The target is a Fur family transcriptional regulator, the peroxide stress response regulator from Bacillota.

Target sequence: MTKTRYSKQRELIYENLKARCDHPTAEIIYTELKKDNPSLSLGTVYRNLNFLADAKMIRKLDVGQTIVHFDADLSAHHHFICNECQQVYDIFYNDEIISNDAQRQTDHRIEKTDLVFSGTCKNCLKN

Starting nanobody, numbered sequentially along its chain: QVQLVESGGGLVQAGGSLRLSCGASGTTFIPNTMGWYRQASGKQRELVASISLSGYAKYADSVKGRFTISRDNAKNTVYLQMNSLKPEDTAVYYCKAYLVTLSGGYDYWGQGTQVTVSS

Folding the sequences together gives this model.
Amino acid sequence: MTKTRYSKQRELIYENLKARCDHPTAEIIYTELKKDNPSLSLGTVYRNLNFLADAKMIRKLDVGQTIVHFDADLSAHHHFICNECQQVYDIFYNDEIISNDAQRQTDHRIEKTDLVFSGTCKNCLKN
Amino acid sequence: QVQLVESGGGLVQAGGSLRLSCGASGTTFIPNTMGWYRQASGKQRELVASISLSGYAKYADSVKGRFTISRDNAKNTVYLQMNSLKPEDTAVYYCKAYLVTLSGGYDYWGQGTQVTVSS
């Protein structure tokens, strides 16, 4: 059945994304999976990533770049983008003080805090 | 069938250290969240620490600064490094894994490992 085949490719893509912390683009996932899956197309990878994001199983990262990055980790954590190499890193900063301070200044219930930091990453500082 | 097996518990003097390990077998899928809970005699099971896919960790206030959770996704294994142990840390420690697949999300629990901290 056509749906069974799509589910297998979607599972493959989802498990690949769960296995990594480098916040890949669709092209990076495609390049890796194509090696053992010659019938896989970039279009299929992109459509399945969008399906998984729409189903709230993964997230699309808004880190100020034009190319979309993906993350299977739905936890409330933060990101750093290197202005020199454009690599996206996780930052496990405890935002409790900032979030509590913001909560005291609004009648809204704050349920999520997303921080994005930018600068020069550790690897680029070595240059 | 997914199984979680804890190891590394035992008897230790106050101020000592232990490292717990928990491996998930019976699946090739990577658990989305892994964690440790504990239950002291006569008390409710409580969260000790949890860790996300990428390593984002949460801790109970009572263990912050003393315990460190980590995971190895290639081995489907979660660890709990317990330092500066106190008698009140005495409990059965349970491993938990939350696995999301295309068919849904599922909780799995280990059978527990005893940690006893003598004064």

All structures and effects described here are computed predictions, not measurements, and real binding may differ.

## Trial 1

How do the mutations F29N and N32L affect the starting nanobody, our first working design?

It is predicted to bind much more weakly. In the binder's CDR1, Phe29 originally rests against target Glu11 and Glu15, while Asn32 hydrogen-bonds to target Tyr14. The variant has no reliable pose; lost packing or the lost bond could be responsible.

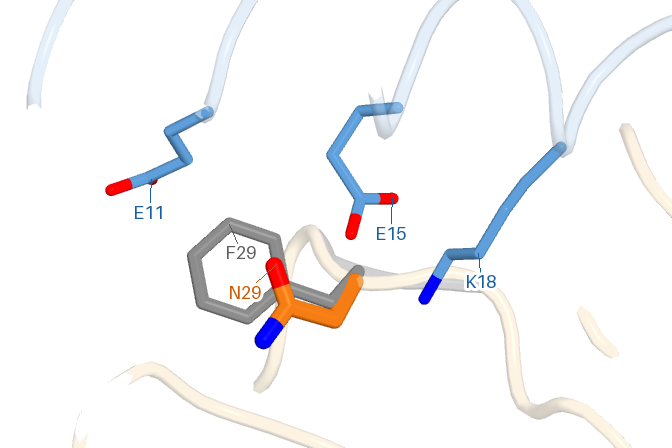
F29N overlaid on the earlier pose, with the old side chain gray, the new one orange, and target Glu11, Glu15 and Lys18 blue. In every panel, a dashed line is a polar contact in that particular model; the text follows the consensus of the predictions, so the two can differ.

## Trial 2

What follows from S52G and L99I?

Predicted binding is about the same, so neither is kept. In CDR2, Ser52 hydrogen-bonds to target Asp73 and Ser75, whereas glycine only grazes Asp73, suggesting those bonds are dispensable. In CDR3, Leu99 brushes target Lys18, and isoleucine makes no lasting contact.

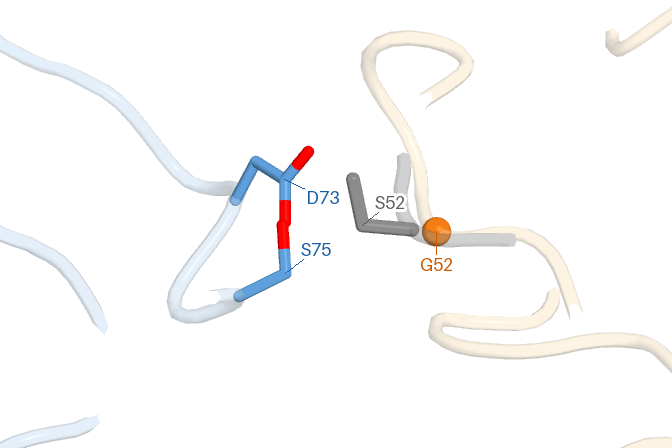
S52G beside target Asp73 and Ser75.

## Trial 3

What do V100R and L102F do in CDR3?

They leave predicted binding essentially unchanged and are not adopted. Val100 lies against target Tyr14 and makes a backbone hydrogen bond to Lys18; arginine instead reaches target Met57 and bonds to the Ala55 backbone. Phe102 keeps leucine's contacts with target Arg10 and Glu11, trading Ser7 for Leu52 and Met57. Gains and losses may cancel.

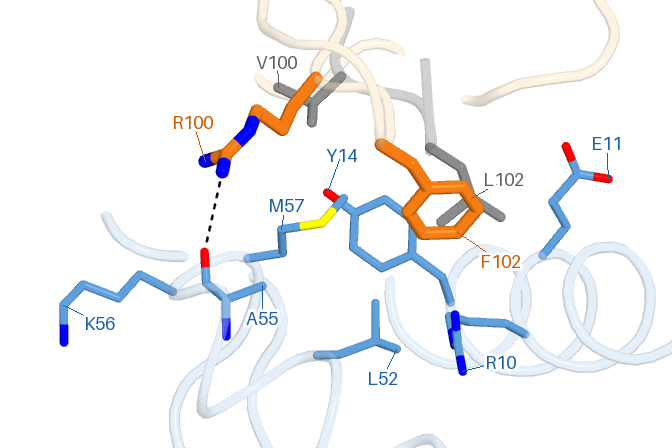
V100R and L102F with target Arg10, Glu11, Tyr14, Leu52, Ala55 and Met57.

## Trial 4

How does the design fare with L53K and G55Y?

Much weaker binding is predicted, with no dependable pose. Binder Leu53 nestles against target Lys18, Ala72 and Asp73, and Gly55 skims Asp73 and Phe92. The new lysine might be repelled by Lys18, or tyrosine might fit poorly.

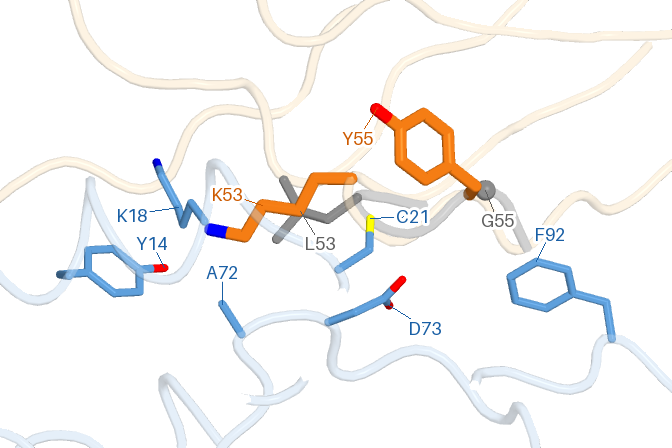
L53K and G55Y overlaid on the earlier pose near target Lys18, Ala72, Asp73 and Phe92.

## Trial 5

What if two leucines become tyrosines, through L53Y and L102Y?

The variant is predicted to bind far more weakly and cannot be placed reliably. Leu53 sits against target Lys18, Ala72 and Asp73, and Leu102 against the target's helical Ser7, Arg10 and Glu11. Either site may resist a large ring with a polar tip.

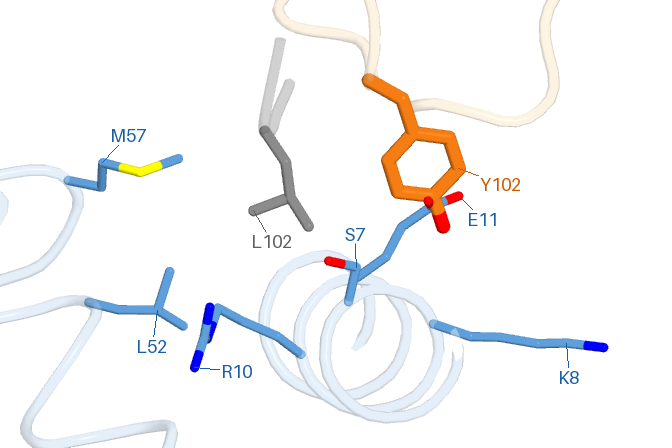
L102Y overlaid on the earlier pose near target Ser7, Arg10 and Glu11.

## Trial 6

What comes of N32M with S54F?

This pair is predicted to bind much more weakly, and its pose is uncertain. Asn32 hydrogen-bonds to target Tyr14, and Ser54 to target Asp73 through both backbone and side chain. The nonpolar replacements probably forfeit the side-chain bonds.

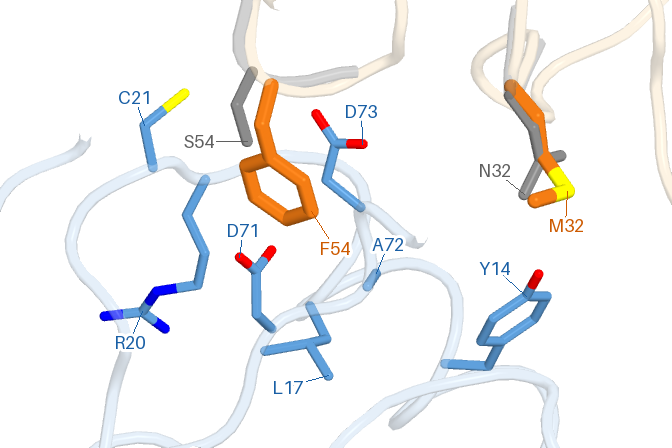
N32M and S54F overlaid on the earlier pose near target Tyr14, Asp71 and Asp73.

## Trial 7

Where do F29G and L53H lead?

They lead to far weaker predicted binding, without a trustworthy pose. Glycine removes the ring that covers target Glu11 and Glu15, while histidine may be too polar for leucine's place against target Lys18 and Ala72.

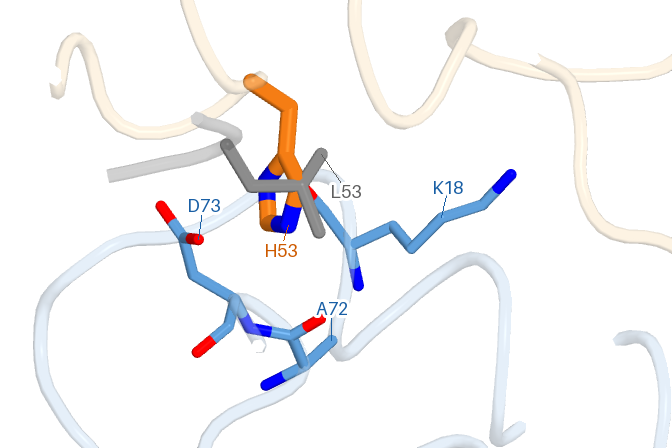
L53H beside target Lys18, Ala72 and Asp73.

## Trial 8

How does CDR2 respond to S54I and G55M?

The nanobody is predicted to bind more weakly, in a different pose. Ser54's bonds to target Asp73 disappear, Ile54 meets target Gln86 instead, and Met55 finds no stable partner. Losing a polar anchor may explain the move.

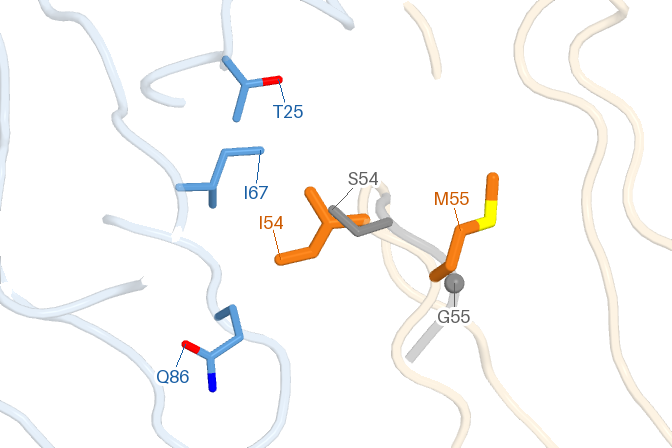
S54I and G55M near target Thr25, Ile67 and Gln86, with the old binder overlaid on the new pose.

## Trial 9

What happens when F29K and L53E introduce charges?

Predicted binding becomes much weaker, and no convincing pose emerges. Phe29 borders target Glu11 and Glu15, and Leu53 borders target Lys18, so the new charges look complementary. However, Leu53 also touches target Asp73, and both sites may depend more on nonpolar packing.

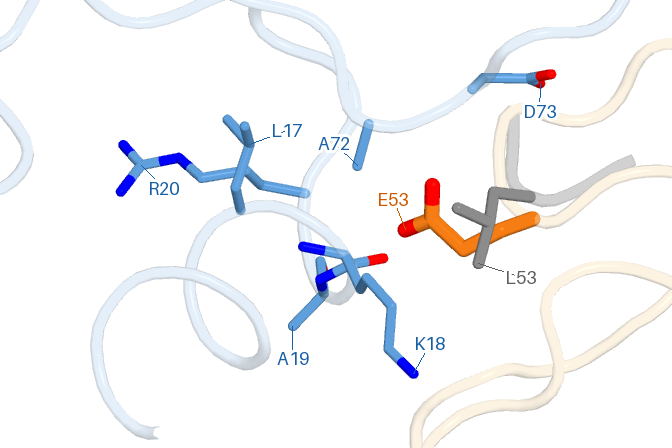
L53E overlaid on the earlier pose near target Lys18, Ala72 and Asp73.

## Trial 10

What is the effect of G55F and V100K?

The design is predicted to bind far more weakly. Phenylalanine adds bulk where Gly55 skims target Asp73 and Phe92, and lysine replaces the valine on target Tyr14. Arginine's tolerance at position 100 in trial 3 casts suspicion on G55F, but with no reliable pose the cause stays open.

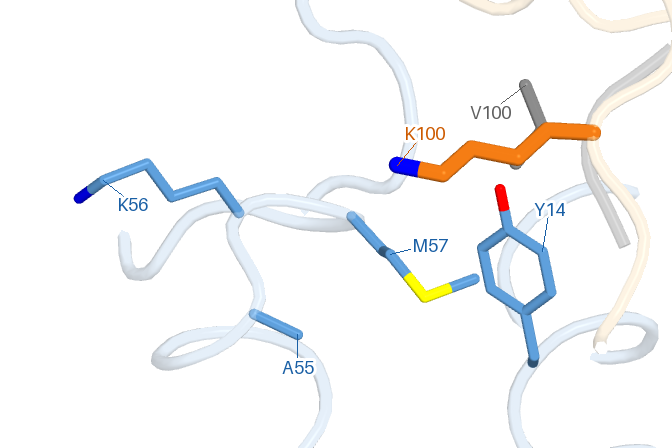
V100K overlaid on the earlier pose near target Tyr14, Ala55 and Met57.

## Trial 11

How do F29L and G55H compare with the working design?

This variant is predicted to bind more tightly and becomes the working design. Leu29 preserves phenylalanine's packing against target Glu11 and Glu15, so a ring seems unnecessary. His55 exchanges glycine's faint contacts for a light touch on target Cys21. These contacts do not explain the gain.

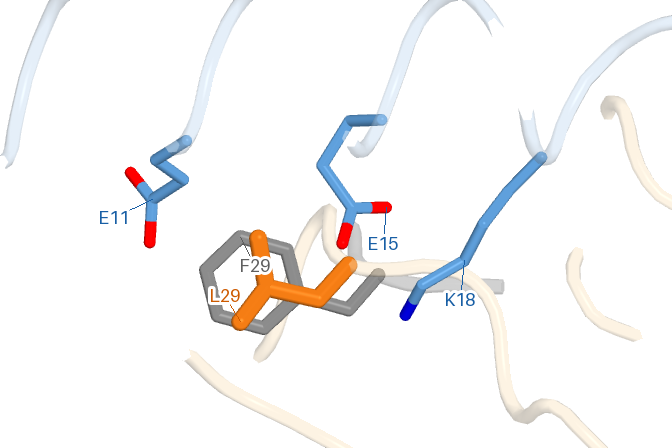
F29L beside target Glu11, Glu15 and Lys18.

## Trial 12

What do N32T and S52D change?

Much weaker binding is predicted, with the pose unresolved. In the working design, Asn32 hydrogen-bonds to target Tyr14 and Lys18, and Ser52 to target Asp73. Threonine may not reach those partners, and aspartate may repel Asp73.

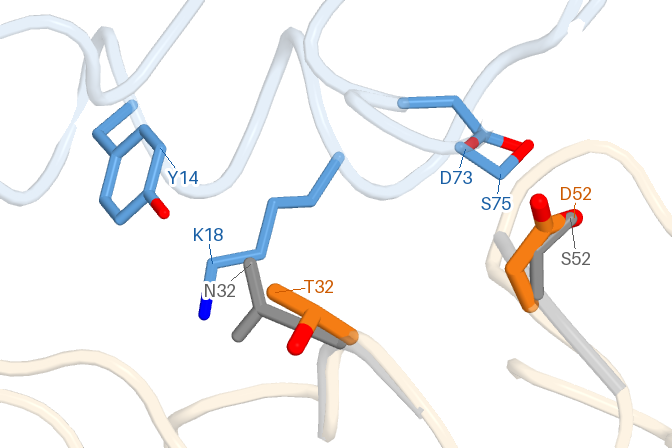
N32T and S52D overlaid on the earlier pose near target Tyr14, Lys18, Asp73 and Ser75.

## Trial 13

What results from P31F and S54H?

The nanobody is predicted to bind more tightly, and both mutations carry forward. Ser54 contacted target Asp73 and Phe92. His54 keeps the backbone bond to Asp73, hydrogen-bonds to target Asp71, Asp90 and the Arg20 backbone, and packs against Cys21, His23, Asp73 and Asp90. A ring that can donate hydrogen bonds plausibly suits this acidic patch.

Binder position 31 makes no persistent contact before or after, and Asn32 loses its bond to target Lys18. His54 is the likelier contributor, though it is not tested alone.

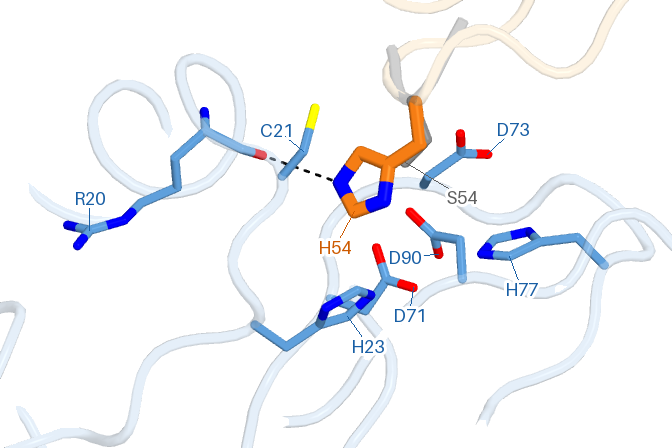
S54H among target Arg20, Cys21, His23, Asp71, Asp73 and Asp90.

## Trial 14

How do Y56Q and G105S play out?

Predicted binding tightens, and both join the working design. Tyr56 simply leaned on target Phe92; glutamine retains that contact and hydrogen-bonds to target Ser75 and the Ala76 backbone. Its flexible amide may account for the gain, although an indirect effect of binder position 105, which has no steady contact either way, remains possible.

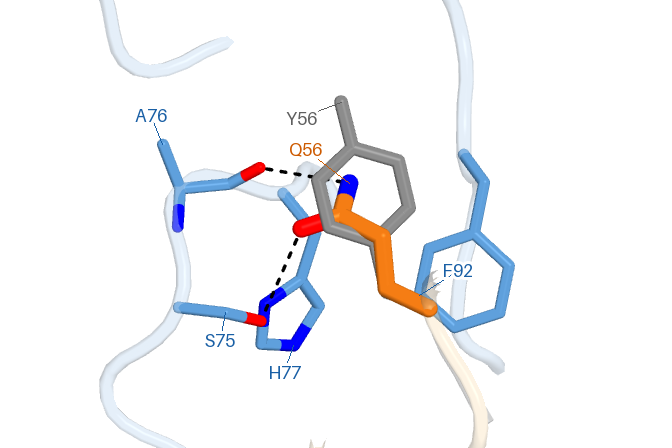
Y56Q beside target Ser75, Ala76 and Phe92.

## Trial 15

What about the similarly shaped replacements Q56E and V100L?

The variant is predicted to bind more weakly. Glu56 keeps target Ser75 and Phe92 but loses the Ala76 backbone bond, perhaps because it lacks glutamine's hydrogen-bond donor. Leu100 retains valine's contact with target Met57 but loses Tyr14 and the backbone bond to Lys18. Binder Leu102 gains Met57, apparently without compensating.

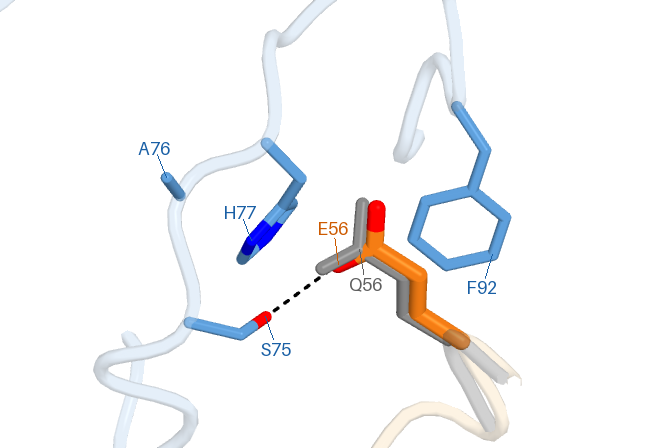
Q56E beside target Ser75, Ala76 and Phe92.

## Trial 16

How does the nanobody handle S52L and L102H?

It is predicted to bind much more weakly and has no credible pose. Leucine cannot reproduce Ser52's hydrogen bond to target Asp73, and histidine may fit less well than Leu102 against target Ser7, Arg10 and Glu11.

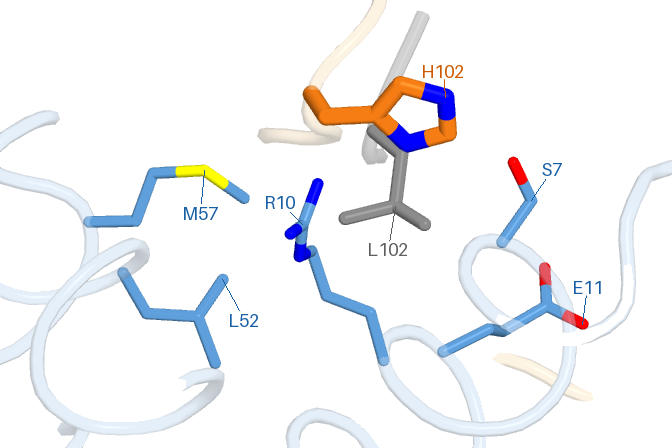
L102H overlaid on the earlier pose near target Ser7, Arg10 and Glu11.

## Trial 17

What do S52Y and Q56V bring?

They bring far weaker predicted binding. Tyr52 rests on target Ser75 instead of bonding to Asp73, and Val56 loses glutamine's contacts. Binder His54 shifts toward target Lys18 and Arg20, giving up His23, Asp71 and Asp90, while binder His55 meets Asp73. Tyrosine's bulk may displace the loop.

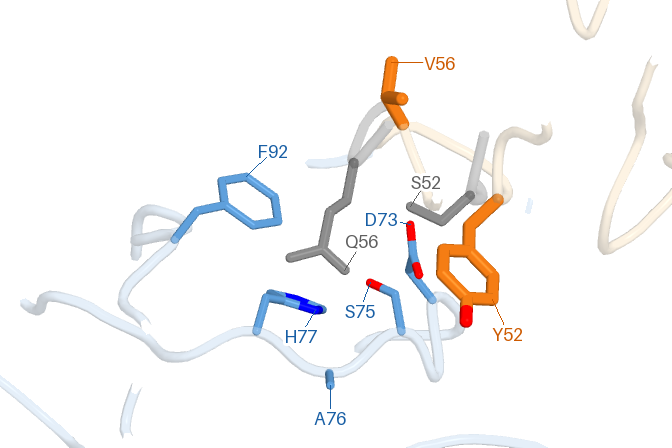
S52Y and Q56V with target Asp73, Ser75, Ala76 and Phe92.

## Trial 18

How does CDR1 respond to L29V and I30M?

The design is predicted to bind more weakly. The shorter Val29 keeps target Glu15 but loses Glu11. Met30 preserves isoleucine's contacts with target Lys18 and Ala19 but drops the backbone bond to Glu15. Elsewhere, binder Val100 leaves target Tyr14 and binder Leu102 gains target Met57, suggesting a shifted fit along the helix.

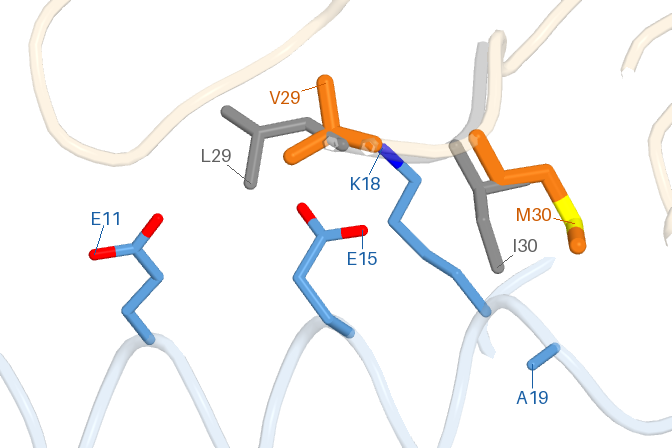
L29V and I30M beside target Glu11, Glu15, Lys18 and Ala19.

## What the predictions favor

The best design comes from trial 14 and carries F29L, P31F, S54H, G55H, Y56Q and G105S. It is predicted to bind far more tightly than the start, and its modelled interface is confident.

Final sequence: QVQLVESGGGLVQAGGSLRLSCGASGTTLIFNTMGWYRQASGKQRELVASISLHHQAKYADSVKGRFTISRDNAKNTVYLQMNSLKPEDTAVYYCKAYLVTLSGSYDYWGQGTQVTVSS

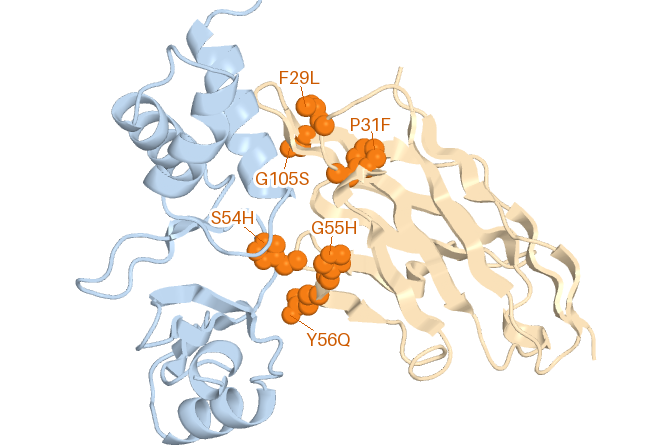
The final complex, with the target pale blue, the binder pale orange, and side chains that differ from the start as orange spheres.

Along the target's helical face, from Ser7 to Ala19, the predictions favor aliphatic packing from binder Leu29, Ile30, Val100 and Leu102, with Asn32 hydrogen-bonding to target Tyr14. Binder Leu53 links this face to target Ala72 and Asp73.

Around the target's aspartates, they favor hydrogen-bond donors on the binder: a small Ser52 at Asp73, His54 reaching Asp71 and Asp90, and Gln56 at nearby Ser75 and Ala76.

They disfavor replacing binder Asn32 or Leu53, bulky or acidic residues at 52, nonpolar residues at 54, small or polar residues at 29, and glutamate or valine at 56. Because mutations come in pairs throughout, each single-position preference remains an inference.